# Sequence changes in a minibinder against Pyrobaculum arsenaticum cytidylate kinase

The binder covered a mostly helical surface of cytidylate kinase from Pyrobaculum arsenaticum, where methionine, aromatic and aliphatic side chains lay among charged residues and beside a short loop. The binder had 73 residues and three helices.

Target sequence: MVVVAVSGQPGSGKTTIAREIARVLKVPLVSSGTLFREMATKMGIDFLEFHKYAESNPEIDKSVDTAAVERAKAGNVVLEGHLTAWVVRPYADVCIYLKASPEVRARRVALRDGKSLEEAYREVTEREELNRRRYLAIYGIDIKDLSIFDLVVDTSFLSVNDAVRISVDFTCTTLSFKYSKKVC

Starting binder sequence: SKFKSMSPEEQKAFFAFIAGFVAAYIANGGKSKSESKKDLFDYIKSKFKKFLPDVDRNDPEEFIDSAKDVLHN

A model of the two together, with the target as the first chain:
């Protein structure tokens, strides 16, 4: 029963890496960001309004985390999200953290979202600090404390393909050791 | 809306329960929850019975649609 958790900074490549690991392991990907967006759709609520509700109602974020924990307990899954690795750590075989410099993350976000570099830079720096304070206050989780991760990858100077290869190789090697057989 | 007719306490409870149900449903790939989630569904339905008309426990999409209707109508 394989469980991999991937967390990381916005614009660090965490979703791409998590998706590729899930593909190689032939297990589903559960992404908290996608889950959150799909919740808004299912409930008939505009995504930005739903996000605003969640900021003032921590039960929403806790529902996402509870769903992630229960899914991790069932096994054979890759889970991805900002808090996901911390929340599911007791059930995860491998936890990976992806990071990149603010400059690199801003460029990636600006390109992805069609916004100015200036706007993207504020988003990846200011929103991150607000989220850190919120997560610490609500969950007691300091997202600057990376001690729970088995691998931390700085993608600032890596191609997407190199970051994928490194992350997949680490995951497969670790799982093969833990299960005493070749995994991937 | 039926949601706006609830007390603030009921509104908070209803929204949190529906969000939890929807999150679990999506995380399981849009399939029915395991039997262990049956009690949550029954609790929500019994607590909010006057707002949630006859809905089949075995049809989570119908339940979600009914809950969405309560939120907006």
């Amino acid at each position: 029963m394989v469980v991999v958790a991937v967390s990381g900074q916005p614009g660090s490549g965490k979703t791409t890496i998590a998706r590729e690991i899930a593909r190689v392991l032939k297990v589903p990907l559960v992404s908290s960001g996608t889950l959150f967006r799909e919740m808004a759709t299912k409930m008939g609520i505009d995504f930005l309004e739903f996000h605003k509700y969640a900021e003032s109602n921590p039960e929403i974020d806790k529902s996402v985390d509870t769903a992630a924990v229960e899914r991790a307990k069932a096994g054979n899954v890759v889970l991805e999200g900002h808090l996901t690795a911390w929340v599911v750590r007791p059930y995860a075989d491998v936890c990976i953290y992806l990071k990149a410099s603010p400059e690199v993350r801003a460029r990636r976000v600006a390109l992805r979202d069609g916004k100015s570099l200036e706007e993207a830079y504020r988003e990846v720096t200011e929103r991150e600090e607000l989220n850190r304070r919120r997560y610490l206050a609500i969950y007691g989780i300091d997202i600057k404390d990376l001690s729970i991760f088995d691998l931390v990858v700085d993608t600032s100077f890596l191609s997407v393909n190199d970051a994928v290869r490194i992350s997949v190789d680490f995951t497969c090697t670790t799982l093969s050791f833990k299960y005493s057989k070749k995994v991937c | 809306s039926k949601f706006k007719s609830m007390s603030p306490e009921e509104q908070k409870a209803f929204f949190a329960f529906i969000a939890g149900f929807v999150a679990a449903y999506i995380a399981n790939g849009g399939k029915s929850k395991s039997e262990s989630k049956k009690d949550l569904f029954d609790y929500i339905k019994s607590k909010f019975k006057k707002f949630l008309p006859d809905v089949d426990r075995n049809d989570p999409e119908e339940f979600i649609d009914s809950a969405k209707d309560v939120l907006h109508n």

Initially, binder helix 1 laid Phe15, Ala19, Val22, Ala23 and Ile26 along a nonpolar patch that included target Leu35, Met39, Met43 and Phe50, while helix 3 met target Lys42, Met43 and Gly44. All structures and outcomes were computed, and none was confirmed by experiment. Each design was built on the current lead, the best sequence up to that point, and compared with it.

## 1. N28F and H72F

The sequence containing N28F and H72F was predicted to bind slightly more tightly and became the current lead. Binder Asn28, on helix 1, had only grazed target Arg71, whereas Phe28 lay against target Glu70, Arg71 and Ala74. On helix 3, binder Phe72 rested on target Gly44 but gave up the histidine's hydrogen bonds to the backbone of target Met43 and Gly44. Covering the nonpolar stems of two charged side chains with a ring may have outweighed that loss, although neither change was tested alone.

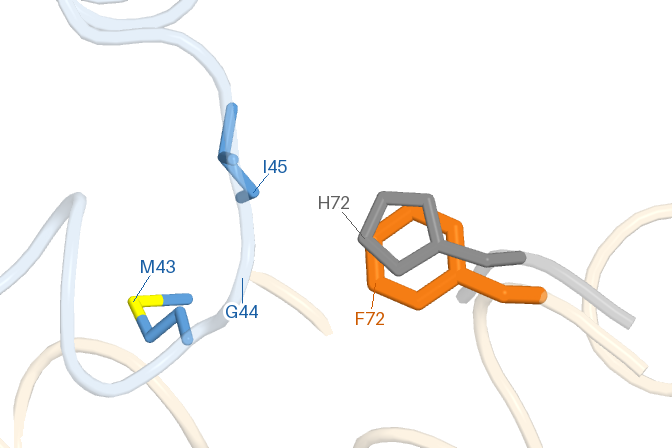
H72F is shown with the old side chain in gray, the new one in orange, and target Met43, Gly44 and Ile45 in blue. These views use one predicted model apiece and draw its polar contacts as dashes; the text counts only contacts that most of the models share.

## 2. A27M and F41Y

With A27M and F41Y, the binder was expected to stick to the target much as before, and the current lead was kept. Binder Ala27 had touched target Ala67 and made a backbone hydrogen bond with target Arg71. Methionine preserved both and reached target Val30 and Ala68, without evident benefit. Binder position 41, on helix 2, had no stable contact with the target in either form.

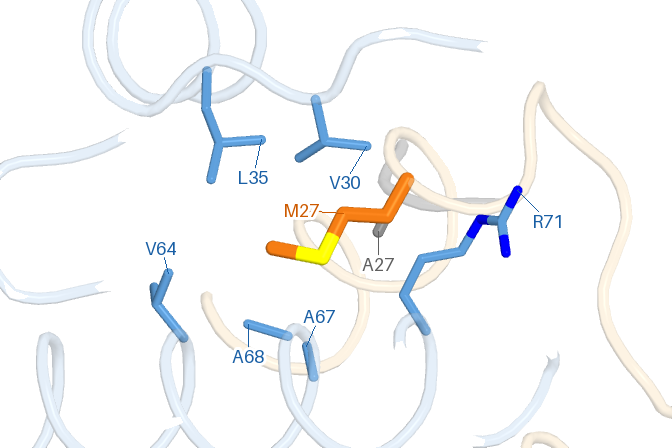
A27M is shown with target Val30, Ala67, Ala68 and Arg71.

## 3. K12S, A24Y, A27W and F28Y

Modelled against the target, the variant with K12S, A24Y, A27W and F28Y showed a large loss in affinity and was discarded. In the current lead, binder Lys12 and Ala24 only brushed the target, while Ala27 and Phe28 sat against the helix bearing target Arg71. The variant could not be placed reliably, so its contacts were unknown. Three larger aromatic side chains close together may have crowded the interface, but no single change could be blamed.

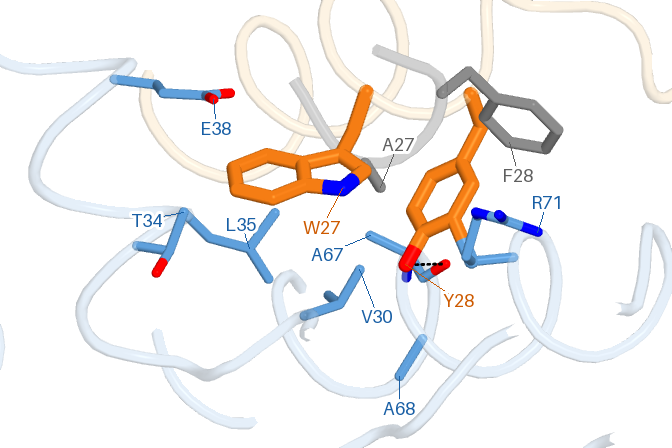
A27W and F28Y are shown with target residues including Val30, Leu35, Ala67 and Arg71.

## 4. A27F, F41Y, E61D and F72N

For the variant with A27F, F41Y, E61D and F72N, predicted affinity stayed about level, and the changes were not retained. Binder Phe27 added contacts with target Val30, Leu35 and Ala68, and binder Asn72 hydrogen bonded to the backbone of target Met43 and Gly44. Shortening binder Glu61 to aspartate removed its salt bridge with target Lys42, while binder Tyr41 stayed out of the interface. Gains and losses may have cancelled, or each may have been small.

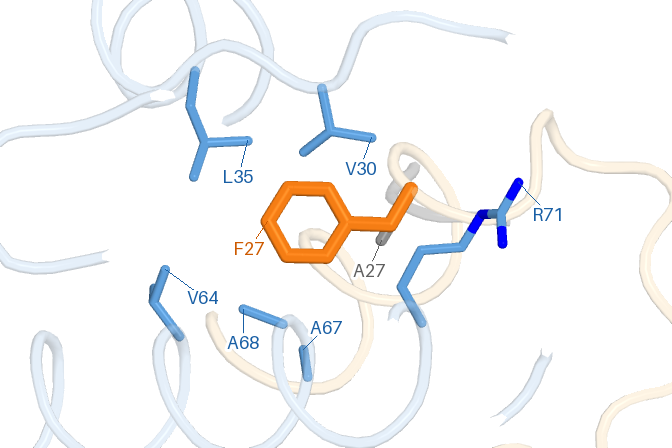
A27F is shown with target Val30, Leu35, Ala67, Ala68 and Arg71.

## 5. F28W and F72M

The variant with F28W and F72M showed poorer predicted binding and was set aside. Binder Trp28 still met target Arg71 and Ala74 but lost the phenylalanine's contact with target Glu70, and the backbone hydrogen bond between binder Ala27 and target Arg71 disappeared. Binder Met72 touched target Gly44, as Phe72 had. This suggested that the larger indole ring fitted less well and disturbed its neighbour, though an effect of the methionine was not excluded.

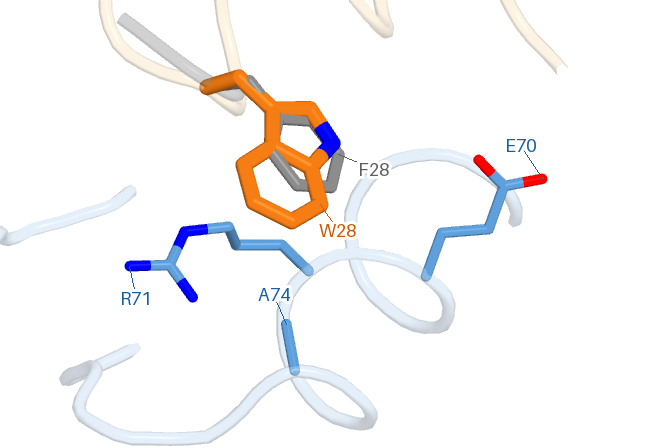
F28W is shown with target Glu70, Arg71 and Ala74.

## 6. M6L and F72H

The design with M6L and F72H was predicted to be an impaired binder and was not adopted. Binder His72 regained its hydrogen bonds to the backbone of target Met43 and Gly44, while binder position 6, in a loop, made no lasting target contact before or after. Elsewhere, a few contacts formed, and binder Tyr25 and Ile64 lost touch with target Lys42. These mixed shifts did not clearly explain the decline.

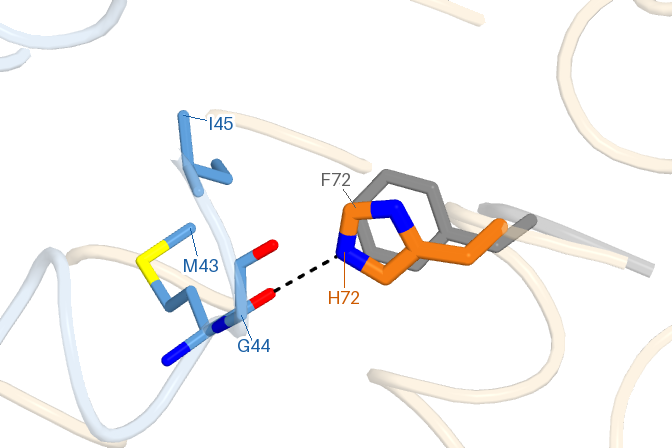
F72H is shown with target Met43, Gly44 and Ile45.

## 7. L40I and F72H

The sequence containing L40I and F72H was computed to bind about as tightly as the current lead, which remained in place. Binder His72 again bonded to the backbone of target Met43 and Gly44, and neither side chain at binder position 40, on helix 2, engaged the target. Binder Tyr25 and Ile64 parted from target Lys42 here too, so those losses alone were unlikely to account for design 6.

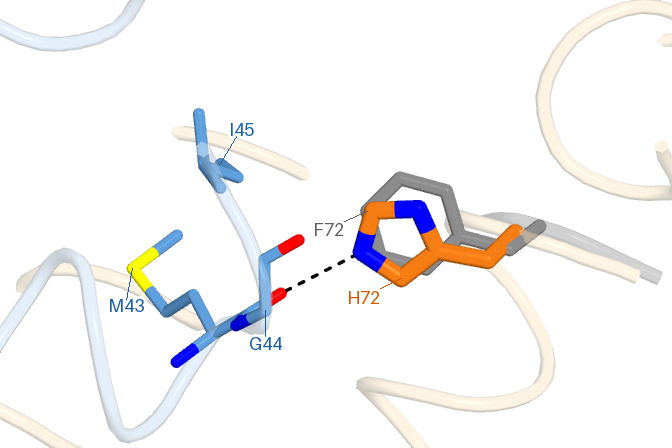
F72H is shown beside target Met43, Gly44 and Ile45.

## 8. A19V and A23L

Together, A19V and A23L made the modelled binder stick less tightly, and both were dropped. On helix 1, binder Ala19 had touched target Met43, and binder Ala23 had touched target Met39. Valine instead met target Met39, Phe50 and Ile60, and leucine met target Leu35, Met39, Ser63 and Val64. However, binder Phe15 lost contact with target Met43, as did binder Ala27 with target Ala67. The added bulk probably shifted a helix that sat better on the two alanines.

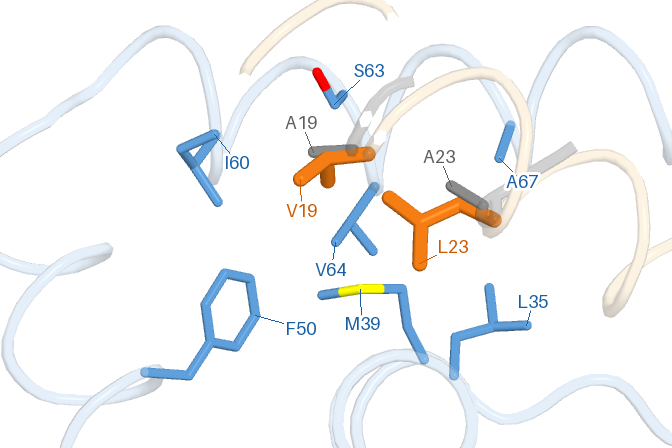
A19V and A23L are shown with target Leu35, Met39, Phe50, Ile60, Ser63 and Val64.

## 9. A24W and K68M

The variant with A24W and K68M gave essentially no change in computed affinity and was not carried forward. Binder Ala24 had skimmed target Ala67, whereas tryptophan leaned on target Glu70. On helix 3, binder Met68 rested on target Met43 as lysine had, consistent with a contact that needed only a long, flexible side chain.

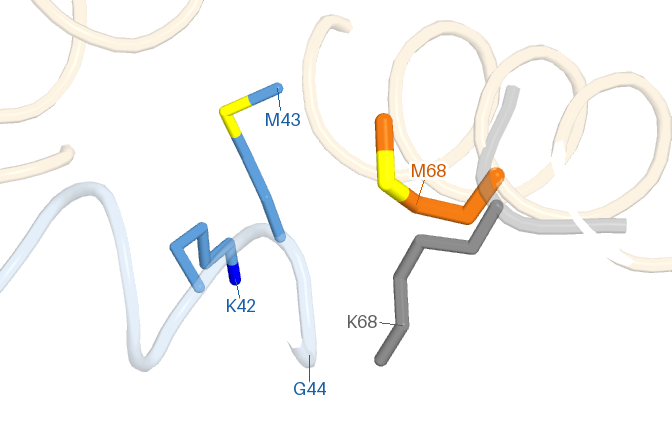
K68M is shown with target Lys42, Met43 and Gly44.

## 10. A13E, K37Q, D65N and F72H

For the variant with A13E, K37Q, D65N and F72H, predicted affinity rose, and all four changes passed into the current lead. Binder His72 replaced simple packing on target Gly44 with hydrogen bonds to the backbone of target Met43 and Gly44, a natural role for a polar ring. Binder Ile26 also gained contact with target Leu35, and binder Lys68 with target Gly44. Binder positions 13, 37 and 65, one on each helix, had no persistent target contacts before or after. Because designs 6 and 7 had carried F72H without improving, these three changes may have contributed indirectly, perhaps through charge or helix stability.

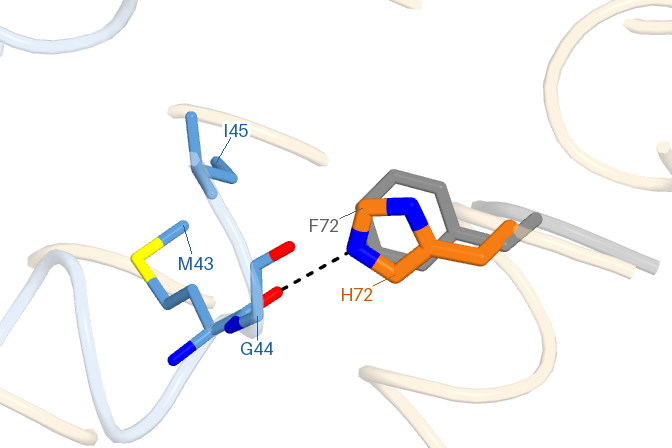
F72H is shown next to target Met43, Gly44 and Ile45.

## 11. V22A and H72F

The variant with V22A and H72F showed far poorer predicted binding and was rejected. Binder Val22, on helix 1, had nestled among target Met39, Lys42 and Met43, whereas alanine scarcely reached the last of these. Binder Phe72 traded the histidine's hydrogen bonds for contact with target Ile45. Since an earlier lead had tolerated Phe72, the gap left by removing valine's branched side chain seemed the likelier main cause, though it was not isolated.

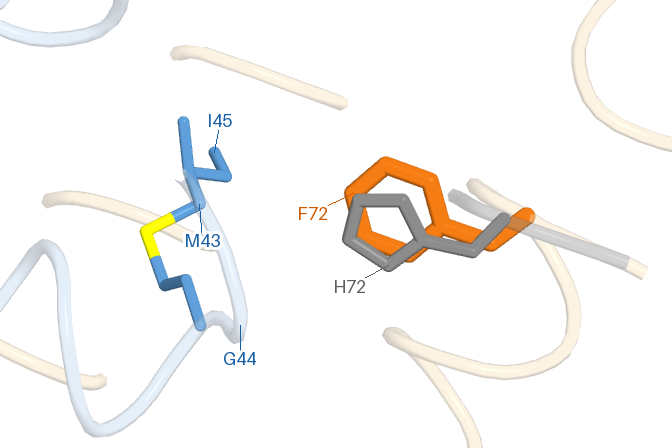
H72F is shown with target Met43, Gly44 and Ile45.

## 12. F28I and S36D

The design with F28I and S36D was predicted to be a severely impaired binder, and the current lead stood. Binder Ile28 kept none of the phenylalanine's contacts with target Glu70, Arg71 and Ala74, and binder Ala27 lost its backbone hydrogen bond with target Arg71, as in design 5. On helix 2, binder Ser36 had lightly touched target Glu70, but aspartate did not. Isoleucine probably lacked the reach and flat face of the ring, and repulsion between the two acidic residues may have added to the loss.

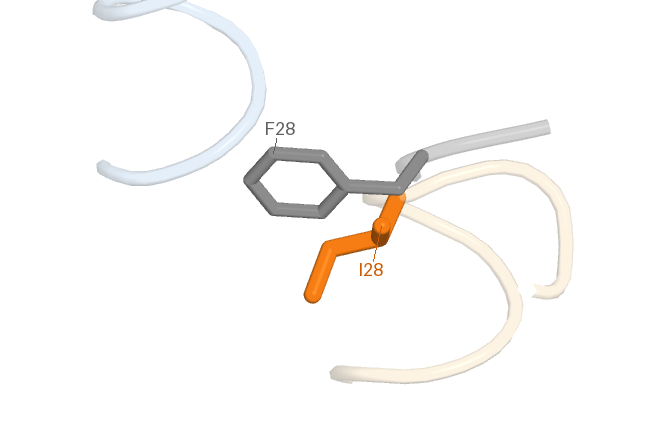
F28I is shown with the old binder laid onto the new pose and no target residue near enough to draw.

## 13. L71I and H72Y

The sequence containing L71I and H72Y was predicted to bind with roughly unchanged tightness and was not kept. On helix 3, binder Ile71 lost the leucine's contact with target Met43. Binder Tyr72 bonded to the backbone of target Met43 but not to that of Gly44, while binder Lys68 gained a hydrogen bond to the backbone of target Lys42. This end of the helix appeared to tolerate some rearrangement.

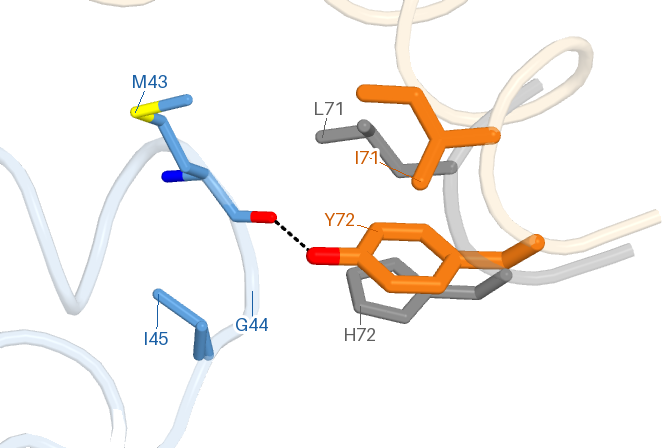
L71I and H72Y are shown with target Met43, Gly44 and Ile45.

## 14. M6L and F21Y

With M6L and F21Y, the binder was expected to stick slightly more tightly, and it became the current lead. Neither binder position 6, in a loop, nor position 21, on helix 1, held a stable target contact before or after. Binder Glu35 and Ser36 nevertheless gained backbone hydrogen bonds with target Glu70, suggesting a small adjustment at the start of helix 2. M6L had also appeared in the unfavorable design 6, so it could not be regarded as helpful in itself.

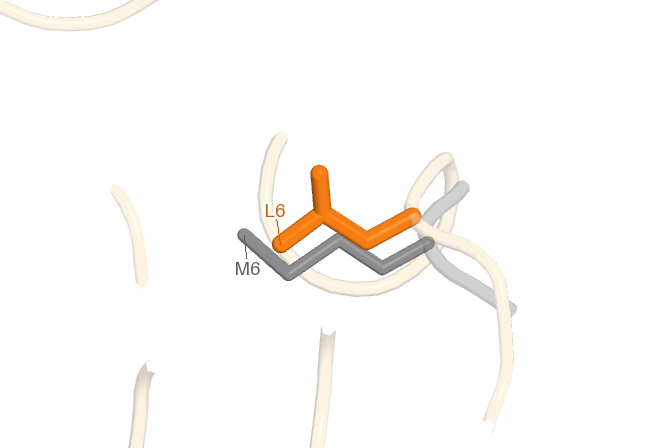
M6L is shown with no target residue near enough to draw.

## 15. A19M and A27D

The variant with A19M and A27D gave little change in computed affinity, leaving the current lead in place. Binder Met19 kept the alanine's contact with target Met43 and extended to target Met39 and Phe50, so a longer, flexible side chain could apparently be accommodated. Binder Asp27 lay against target Val30 and Arg71 instead of Ala67 and preserved the backbone hydrogen bond, but formed no salt bridge with the arginine.

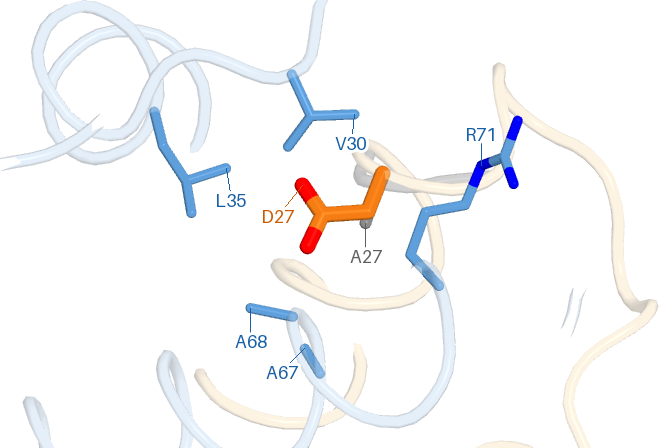
A27D is shown with target Val30, Leu35, Ala67, Ala68 and Arg71.

## 16. G20A and A27F

For the variant with G20A and A27F, predicted affinity stayed about level, and neither change was kept. Binder position 20, on helix 1, only grazed target Ser63 in both forms. Binder Phe27 retained the alanine's interactions and spread across target Val30, Leu35, Val64, Ala68 and Leu79, although binder Phe15 lost touch with target Ile60. As in designs 2 and 4, filling this nonpolar recess brought no evident net gain.

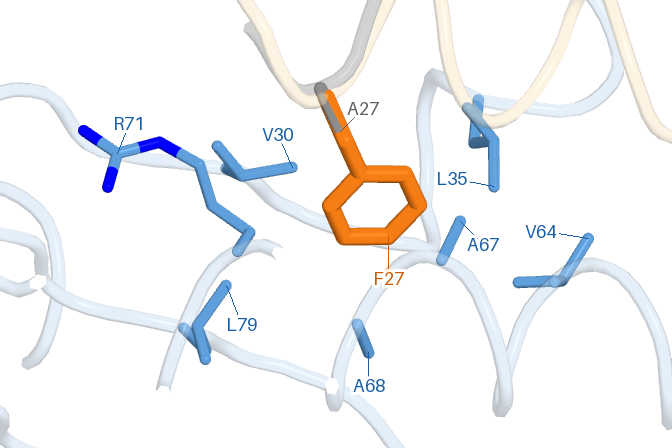
A27F is shown with target residues including Val30, Leu35, Val64, Ala68 and Leu79.

## The best design

Design 14 was the best overall and was predicted to bind far better than the starting sequence, with a confidently modelled interface. It carried M6L, A13E, F21Y, N28F, K37Q and D65N, with binder position 72 back at histidine.

Final binder sequence: SKFKSLSPEEQKEFFAFIAGYVAAYIAFGGKSKSESQKDLFDYIKSKFKKFLPDVDRNDPEEFINSAKDVLHN

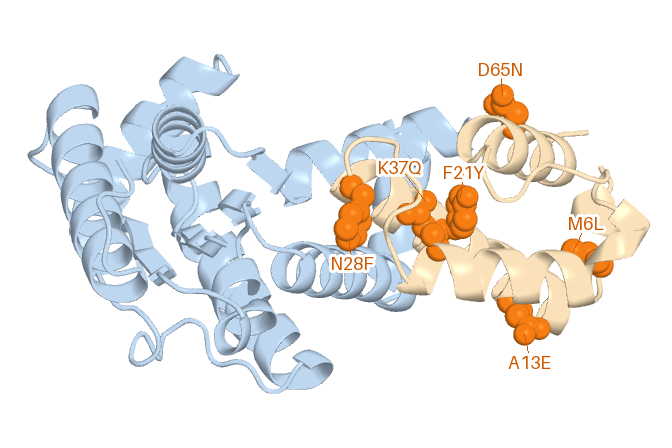
The final complex is shown with the target in pale blue, the binder in pale orange, and side chains that differ from the start as orange spheres.

## What this target wants from a binder

The predictions favored a closely fitting nonpolar face on binder helix 1. It placed aromatic Phe15 against target Met43, Ile45, Phe50, Tyr53 and Ile60, branched Val22 against target Met39 and Lys42, and Ile26 against target Leu35, Glu38 and Met39. Alanine sufficed at binder positions 19, 23 and 27. Phenylalanine was favored at binder position 28, covering target Glu70, Arg71 and Ala74 beside the backbone hydrogen bond made by binder Ala27.

Polar contacts bordered this face. Binder Ser34, Glu35 and Ser36 hydrogen bonded with target Glu70, binder Glu61 paired with target Lys42, and binder His72 bonded to the backbone of target Met43 and Gly44, although the last two binder positions accepted substitutes.

The predictions disfavored designs that shrank binder Val22, replaced Phe28 with isoleucine or tryptophan, enlarged Ala19 and Ala23 together, clustered large aromatics at positions 24, 27 and 28, or put aspartate at position 36 near target Glu70. Each caution was inferred from changes made in combination. Overall, the predictions favored preserving the seating of helix 1 over adding bulk to reach more of the target.